Designing a minibinder against a bacterial pyruvate dehydrogenase acetyltransferase

The site posed a problem of mixed chemistry: exposed hydrophobic side chains lay among acidic ones, along strands and loops. A binder had to cover the greasy parts without stranding a carboxylate or backbone group away from water. The target was the dihydrolipoyllysine-residue acetyltransferase component of a bacterial pyruvate dehydrogenase complex, or a domain of it, and the binder was a 70-residue helical protein.

Target: MMVTVKLPKLGELAEMAVLLEWRCAPGDVVVEGQALAEMETDKVTTDLPSPVAGKVVELLAGIDDEMTVGDPLLRIDTA

Starting binder: SSPKEKAERMRNSIDIQKGMEDYETQIKIYEKYLDKLDQVEAEGEDYDEEEFEDLKNTIREQIEELEAQQ

The two are predicted to dock like this:
Amino acid sequence: MMVTVKLPKLGELAEMAVLLEWRCAPGDVVVEGQALAEMETDKVTTDLPSPVAGKVVELLAGIDDEMTVGDPLLRIDTA
Amino acid sequence: SSPKEKAERMRNSIDIQKGMEDYETQIKIYEKYLDKLDQVEAEGEDYDEEEFEDLKNTIREQIEELEAQQ
Repeated sequence: MMVTVKLPKLGELAEMAVLLEWRCAPGDVVVEGQALAEMETDKVTTDLPSPVAGKVVELLAGIDDEMTVGDPLLRIDTA
Repeated sequence: SSPKEKAERMRNSIDIQKGMEDYETQIKIYEKYLDKLDQVEAEGEDYDEEEFEDLKNTIREQIEELEAQQ
């Protein structure tokens, strides 16, 4: 099953985030809770956790993209 | 982030993204990289001109390769 991972609310005040760096690549197998990317909000740098276990299929955003909650980040195949 | 840090992160992401099959999405990401590098230059921040030119050429080559595969 393909899951599109979307930017979650990363903190109480974080309605926007900037993608700083990927911590995974297409073909990688990840577990639930694994850090997939480094994100920056107004106050802090924080990790994007994977909501599911699976295989990374595609990265949908680039370095320095300014994003809002709900924006698509990557696809994971949970099969 | 400094101009050098941004360039380094963009360059590293190119290696990570090699072999992805959604060429249209990849081209859009790389076009945004070119726009962001142009913005850094226009804002007057201190940056390495040779490093930025080399990175832009690398990105343009990636776009050309992806367009040729479509």

Every structure and binding effect here was computed, and none was measured. Each step made swaps in the incumbent, the best binder so far, and was judged against it.

Step 1 made K36A and L66A. In the binder's second helix, K36 had packed on target D64 and formed a salt bridge with D65, while L66 had no steady target contact. The variant was predicted to associate far less readily. Neither alanine engaged the target, and the binder sat differently. Losing the charge pair was a plausible cause, though L66A could have disturbed the fold.

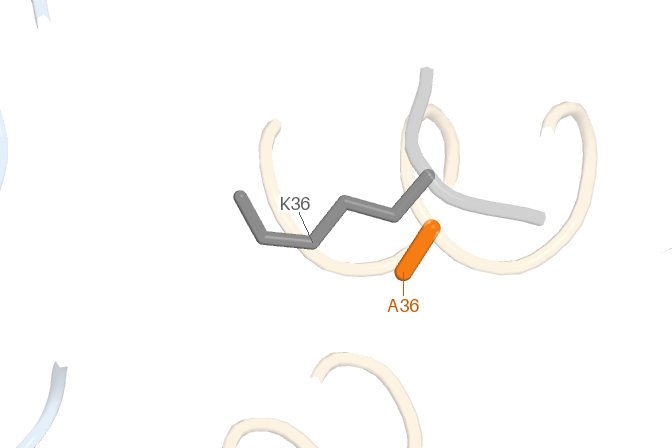
The K36A swap, with no target residue near enough to draw; close-ups show old side chains in gray, new ones in orange and target residues in blue. The close-ups each come from a single predicted structure, whose polar contacts are dashed; a bond that most other predictions lack is treated as absent in the text.

Step 2 combined M10L and E49K. The first helix's M10 had rested on target I63, and E49 had no lasting contact. The prediction was a large regression, with no reliable placement of the binder. Branched leucine may have fitted I63 less well than flexible methionine, but the charge reversal was also a suspect.

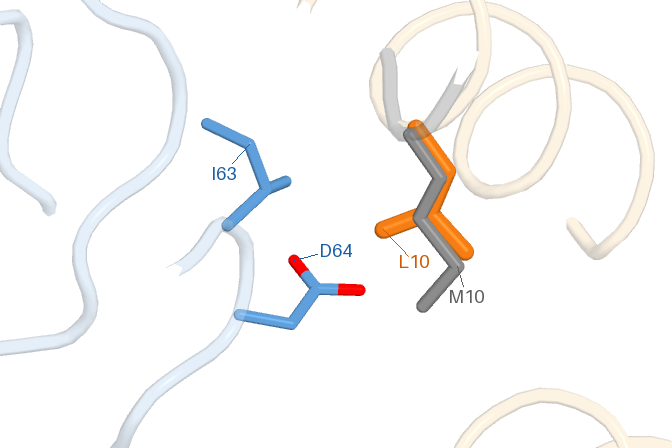
M10L beside target I63 and D64.

Step 3 tried N12A and I16T in the first helix. N12 had grazed target E21, and I16 had packed on target W22 and A25. Predicted binding loosened greatly. A12 made no steady contact, T16 kept only A25, and binder D22 lost its backbone hydrogen bond to target E58. Small, polar threonine probably covered this hydrophobic patch poorly.

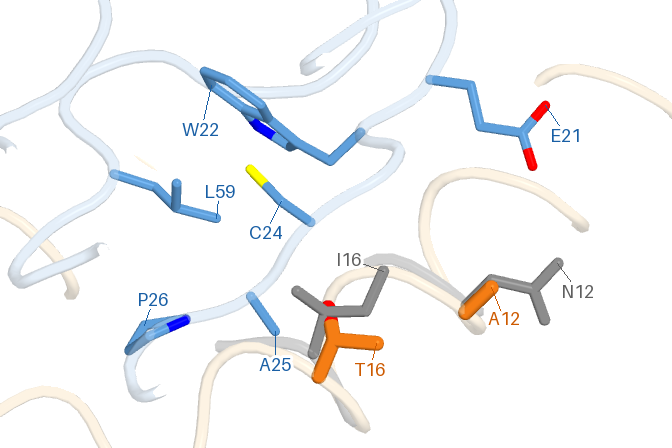
I16T and N12A near target E21, W22 and A25.

Step 4 introduced S13I and Y33W. S13 had lain against target I63, while Y33, in the second helix, had packed on G62 and I63 and hydrogen-bonded to the I63 backbone. Association was computed to be much poorer, and no trustworthy pose emerged. Two larger side chains may have crowded the same loop, and tryptophan lacked the tyrosine hydroxyl.

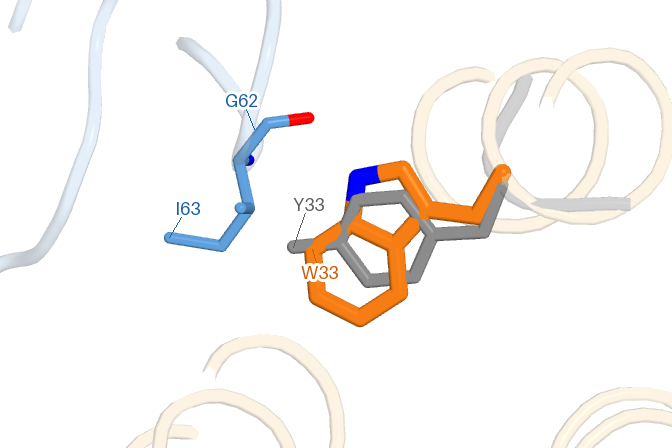
Y33W overlaid on the earlier pose, beside target G62 and I63.

Step 5 made K6R and E21Q. K6, in the first helix, had formed a salt bridge with target D64, and the binder's loop residue E21 had brushed target E58. This was a predicted improvement, and the variant became the incumbent. R6 kept the bridge, Q21 made a backbone hydrogen bond to E58, and binder D22 no longer held its charge close to E58. Less repulsion between acids was a reasonable explanation, although arginine may have contributed.

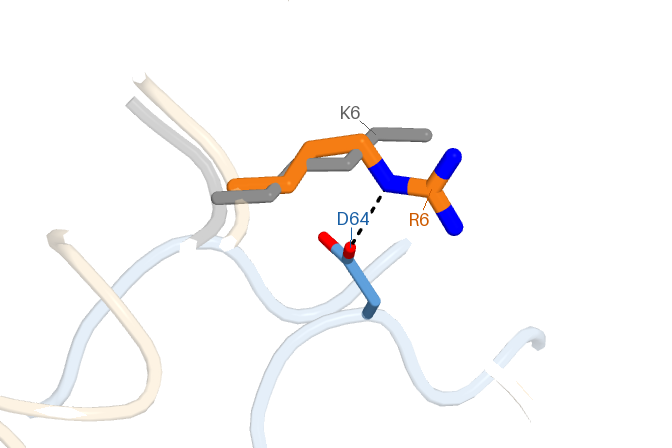
K6R beside target D64.

Step 6 paired R9H with Y33D. R9, in the first helix, had packed on target L20, hydrogen-bonded to its backbone and formed a salt bridge with D64, while Y33 had held the G62–I63 loop. The swaps sharply weakened modelled binding and left the pose uncertain. Histidine lacked arginine's reach and dependable charge, and aspartate replaced a ring with an acid near an already acidic surface, so either could have hurt.

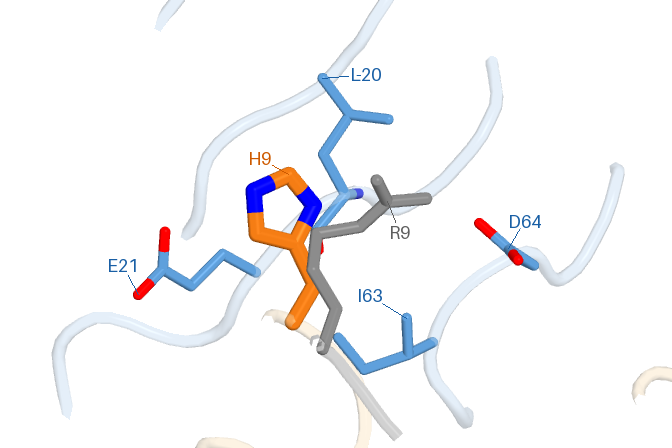
R9H among target L20, E21, I63 and D64.

Step 7 tested I16S and Q21S. I16 had covered target W22 and A25, and Q21 had made the backbone bond to E58. The variant was expected to bind far less readily. S16 had no steady contact, S21 only skimmed E58, and binder D22's charge again approached E58. Binder Q17 picked up W22, apparently too little to make up for the lost packing and hydrogen bond.

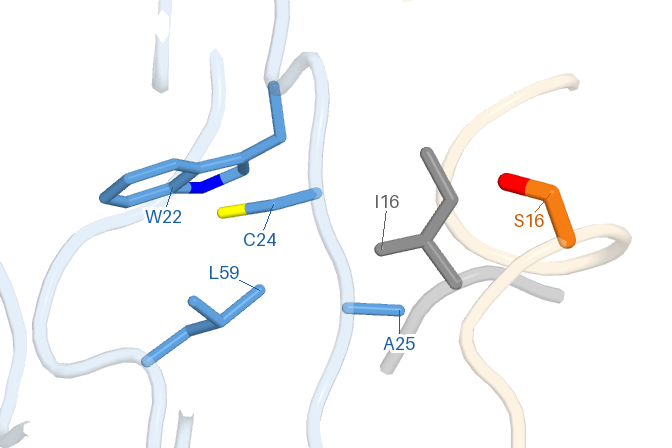
I16S facing target W22, C24, A25 and L59.

Step 8 made the conservative swaps I16V and K36R. I16 had packed on target W22 and A25, and K36 had reached D64, D65 and, by a hydrogen bond, the I63 backbone. The result was a large computed setback. V16 kept both partners and R36 kept D64 and D65, with only the backbone bond missing. The contacts did not explain so steep a drop.

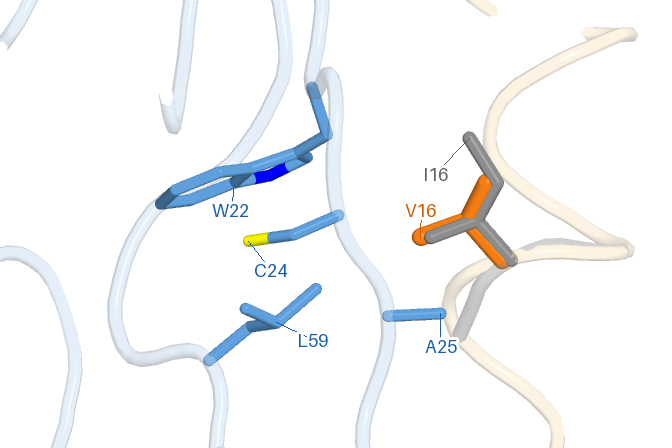
I16V near target W22, C24, A25 and L59.

Step 9 put T25E and I29V into the second helix, where T25 had rested on target L60 and I29 on A61 and G62. Predicted binding became much looser, with no dependable pose. Glutamate brought a charge to a leucine contact near target E58, which probably suited neither, and valine offered less surface for packing.

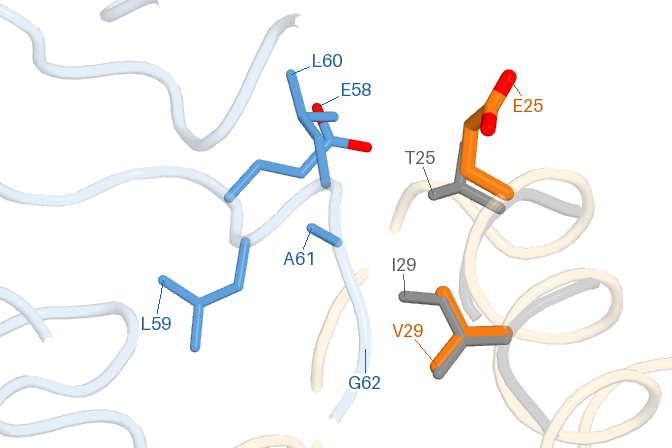
I29V and T25E along target E58, L59, L60, A61 and G62.

Step 10 combined N12R and Q69M. N12 had only grazed target E21, and Q69, in the third helix, had no steady contact. The variant was predicted to associate more readily and took over as incumbent. R12 formed a salt bridge with target E21, while M69 stayed out of the interface. The longer, positive side chain was the likelier contributor, though it was not tested alone.

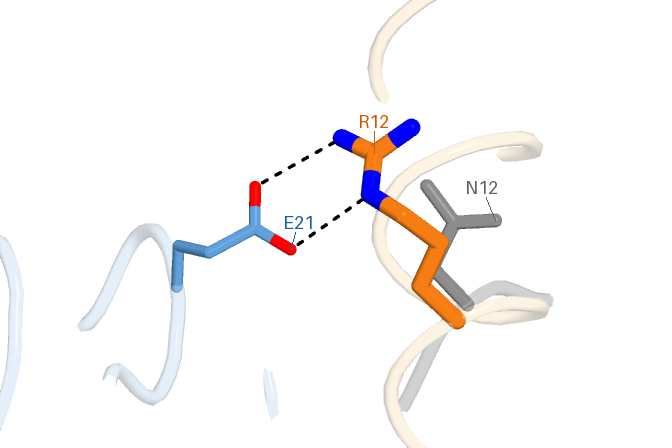
N12R beside target E21.

Step 11 tried M20F and Y33L. The binder's loop residue M20 had packed on target E58 and L59, and Y33 on G62 and I63. The model gave a large regression. F20 packed on P26 instead, L33 scarcely reached I63, and binder R9 and Q21 lost their bonds to L20, D64 and E58. Hydrophobicity alone seemed insufficient, with side-chain shape perhaps holding the neighboring polar contacts in register.

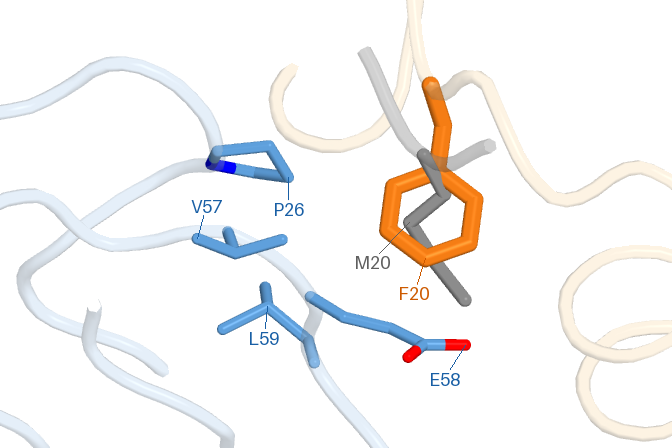
M20F among target P26, V57, E58 and L59.

Step 12 made I16L and Y33D, changing the residues that had covered target W22 and A25 and the G62–I63 loop. Computed binding fell steeply, and the binder could not be placed with confidence. Y33D had now accompanied two such results, so little could be concluded about leucine at 16.

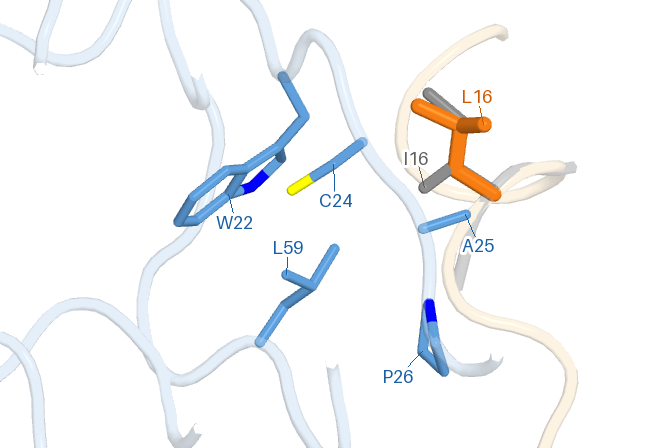
I16L near target W22, A25, P26 and L59.

Step 13 introduced Q17M and T25V. Q17, in the first helix, had brushed target L59 and A61, and T25 had packed on L60. The variant was expected to bind more readily and became the incumbent. M17 lightly touched W22, L59, A61 and G62, and V25 stayed on L60. Binder M20 gained P26, while I29 let go of G62. Both swaps replaced polar groups with nonpolar ones beside hydrophobic residues, which probably made burial cheaper.

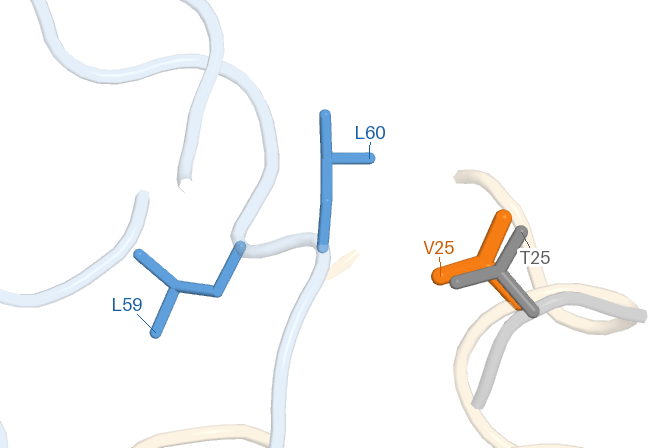
T25V beside target L59 and L60.

Step 14 paired Q21N with Y33K. Q21 had bonded to target E58 through backbone, and Y33 had both packed on and hydrogen-bonded to I63. A large regression was predicted, without a credible pose. Lysine's charge might have suited the nearby acids, but it offered no ring to lay over the loop. Asparagine's share was unclear.

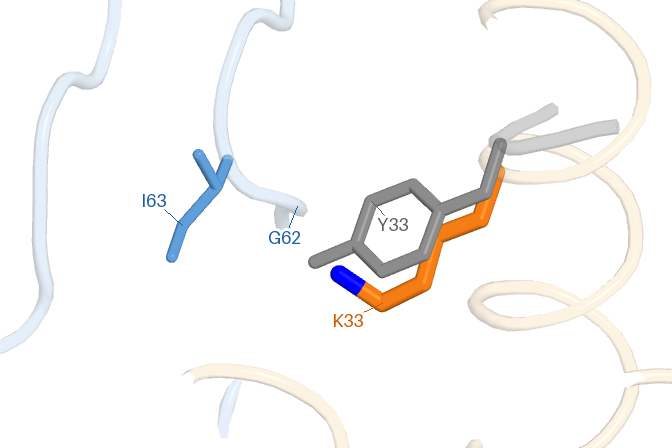
Y33K beside target G62 and I63.

Step 15 changed the same two residues, partners of target E58 and of G62 and I63, with Q21K and Y33H. Modelled binding weakened greatly. K21 kept the E58 bond and H33 still packed on the loop, but the hydrogen bond to the I63 backbone vanished, as did binder R9's packing on I63. This suggested that tyrosine's reach and hydroxyl mattered along with its ring.

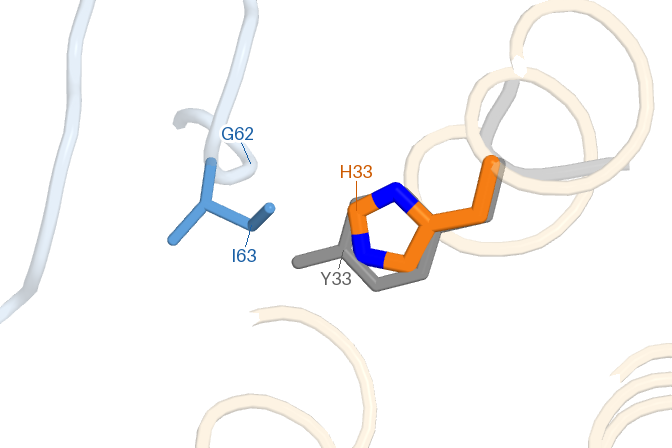
Y33H beside target G62 and I63.

Step 16 made D15E and E50K, in the first and third helices, where neither residue had a steady target contact. Predicted association was about the same, and the incumbent stayed. The new side chains also remained clear of the target. Binder I16 lost W22, suggesting that this one contact was not essential.

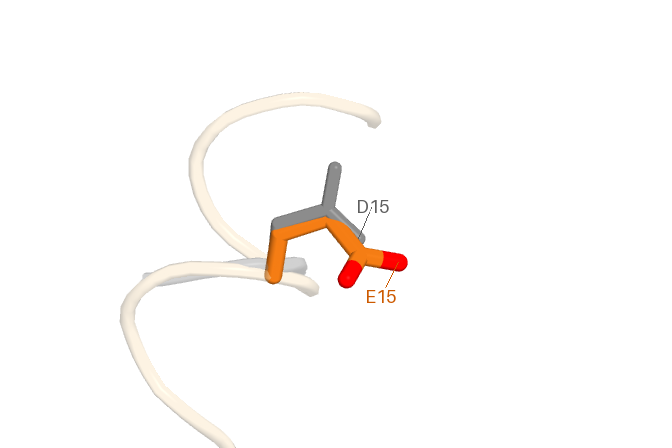
D15E, with no target residue near enough to draw.

Step 17 tried E24P and T58L at binder positions that had likewise made no lasting contact. The computed result was essentially no change, so neither was kept. Both stayed off the target, although binder I16 lost W22 and M20 lost P26. Proline was probably tolerated because it sat near the start of the second helix.

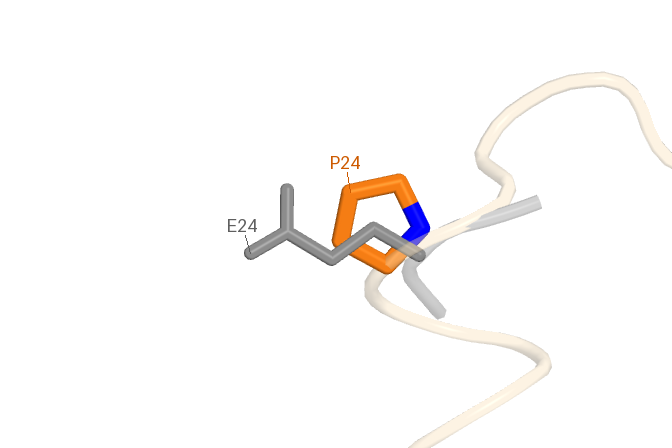
E24P, with no target residue close enough to show.

Step 18 combined D22N and I29Y. The binder's loop residue D22 had packed on target E58 and made a backbone bond to it, and I29 had rested on A61. Predicted binding loosened drastically, and no convincing pose remained. Tyrosine may have been too bulky for that close approach, or asparagine may have altered the binder's loop.

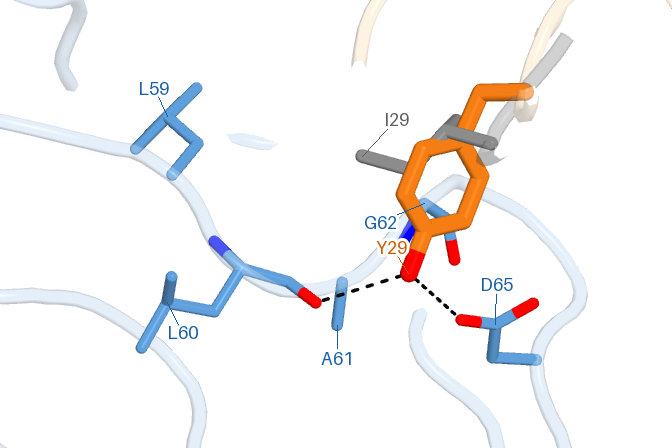
I29Y near target L60, A61, G62 and D65.

Step 19 made S13R and D22L, replacing the residues that had met target I63 and E58. The variant was expected to associate far less readily. The binder shifted to another pose, where L22 had no steady contact and R13 met target L60, M67 and P72 and formed salt bridges with D65 and D71. Arginine may not have fitted the original space, and its new contacts apparently did not replace the old interface.

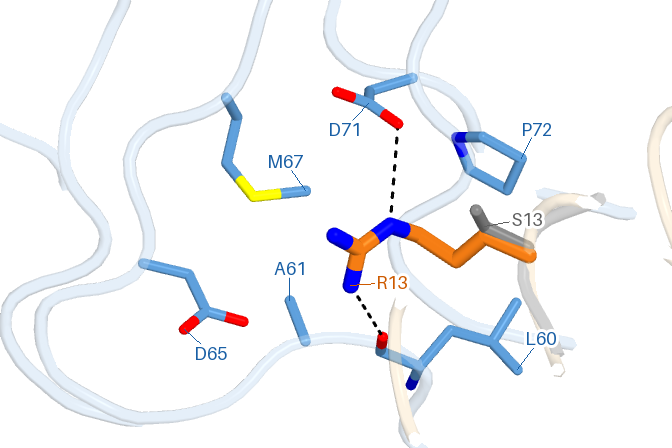
S13R, with the models superposed, near target L60, D65, M67, D71 and P72.

The best design overall came from step 13 and carried K6R, N12R, Q17M, E21Q, T25V and Q69M. It had a confidently modelled interface and was predicted to bind far better than the start.

Final binder: SSPKERAERMRRSIDIMKGMQDYEVQIKIYEKYLDKLDQVEAEGEDYDEEEFEDLKNTIREQIEELEAMQ

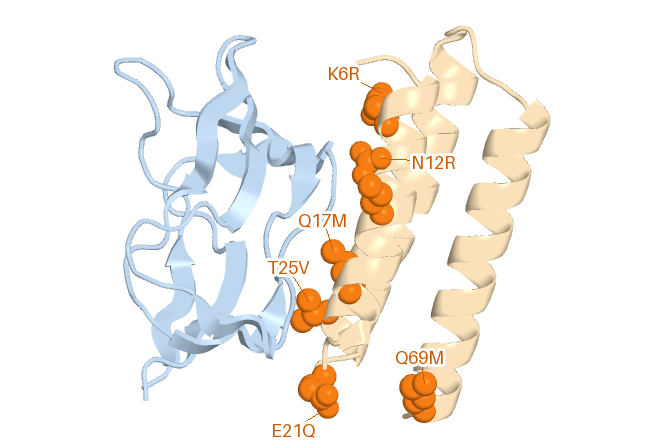
The final complex, with the target pale blue, the binder pale orange and side chains that differ from the start as orange spheres.

Because the swaps came in pairs, single-position preferences remained inferences. The predictions favored positive side chains facing the target's acids: binder R6 and R9 at D64, R12 at E21, and K36 at D65. They favored well-fitted nonpolar residues over the hydrophobic surface, with binder M10 on I63, I16 on W22 and A25, M20 on P26 and L59, V25 on L60 and I29 on A61. Binder Q21 and D22 supplied backbone hydrogen bonds to target E58, small S13 sat against I63, and Y33 gave the G62–I63 loop both a ring and a hydrogen bond.

The predictions argued against acids at binder positions 21 and 25, added bulk at 13 or 29, and replacing I16, Y33 or K36. Every variant that changed one of those three was predicted to bind far worse, even when the substitute was chemically similar.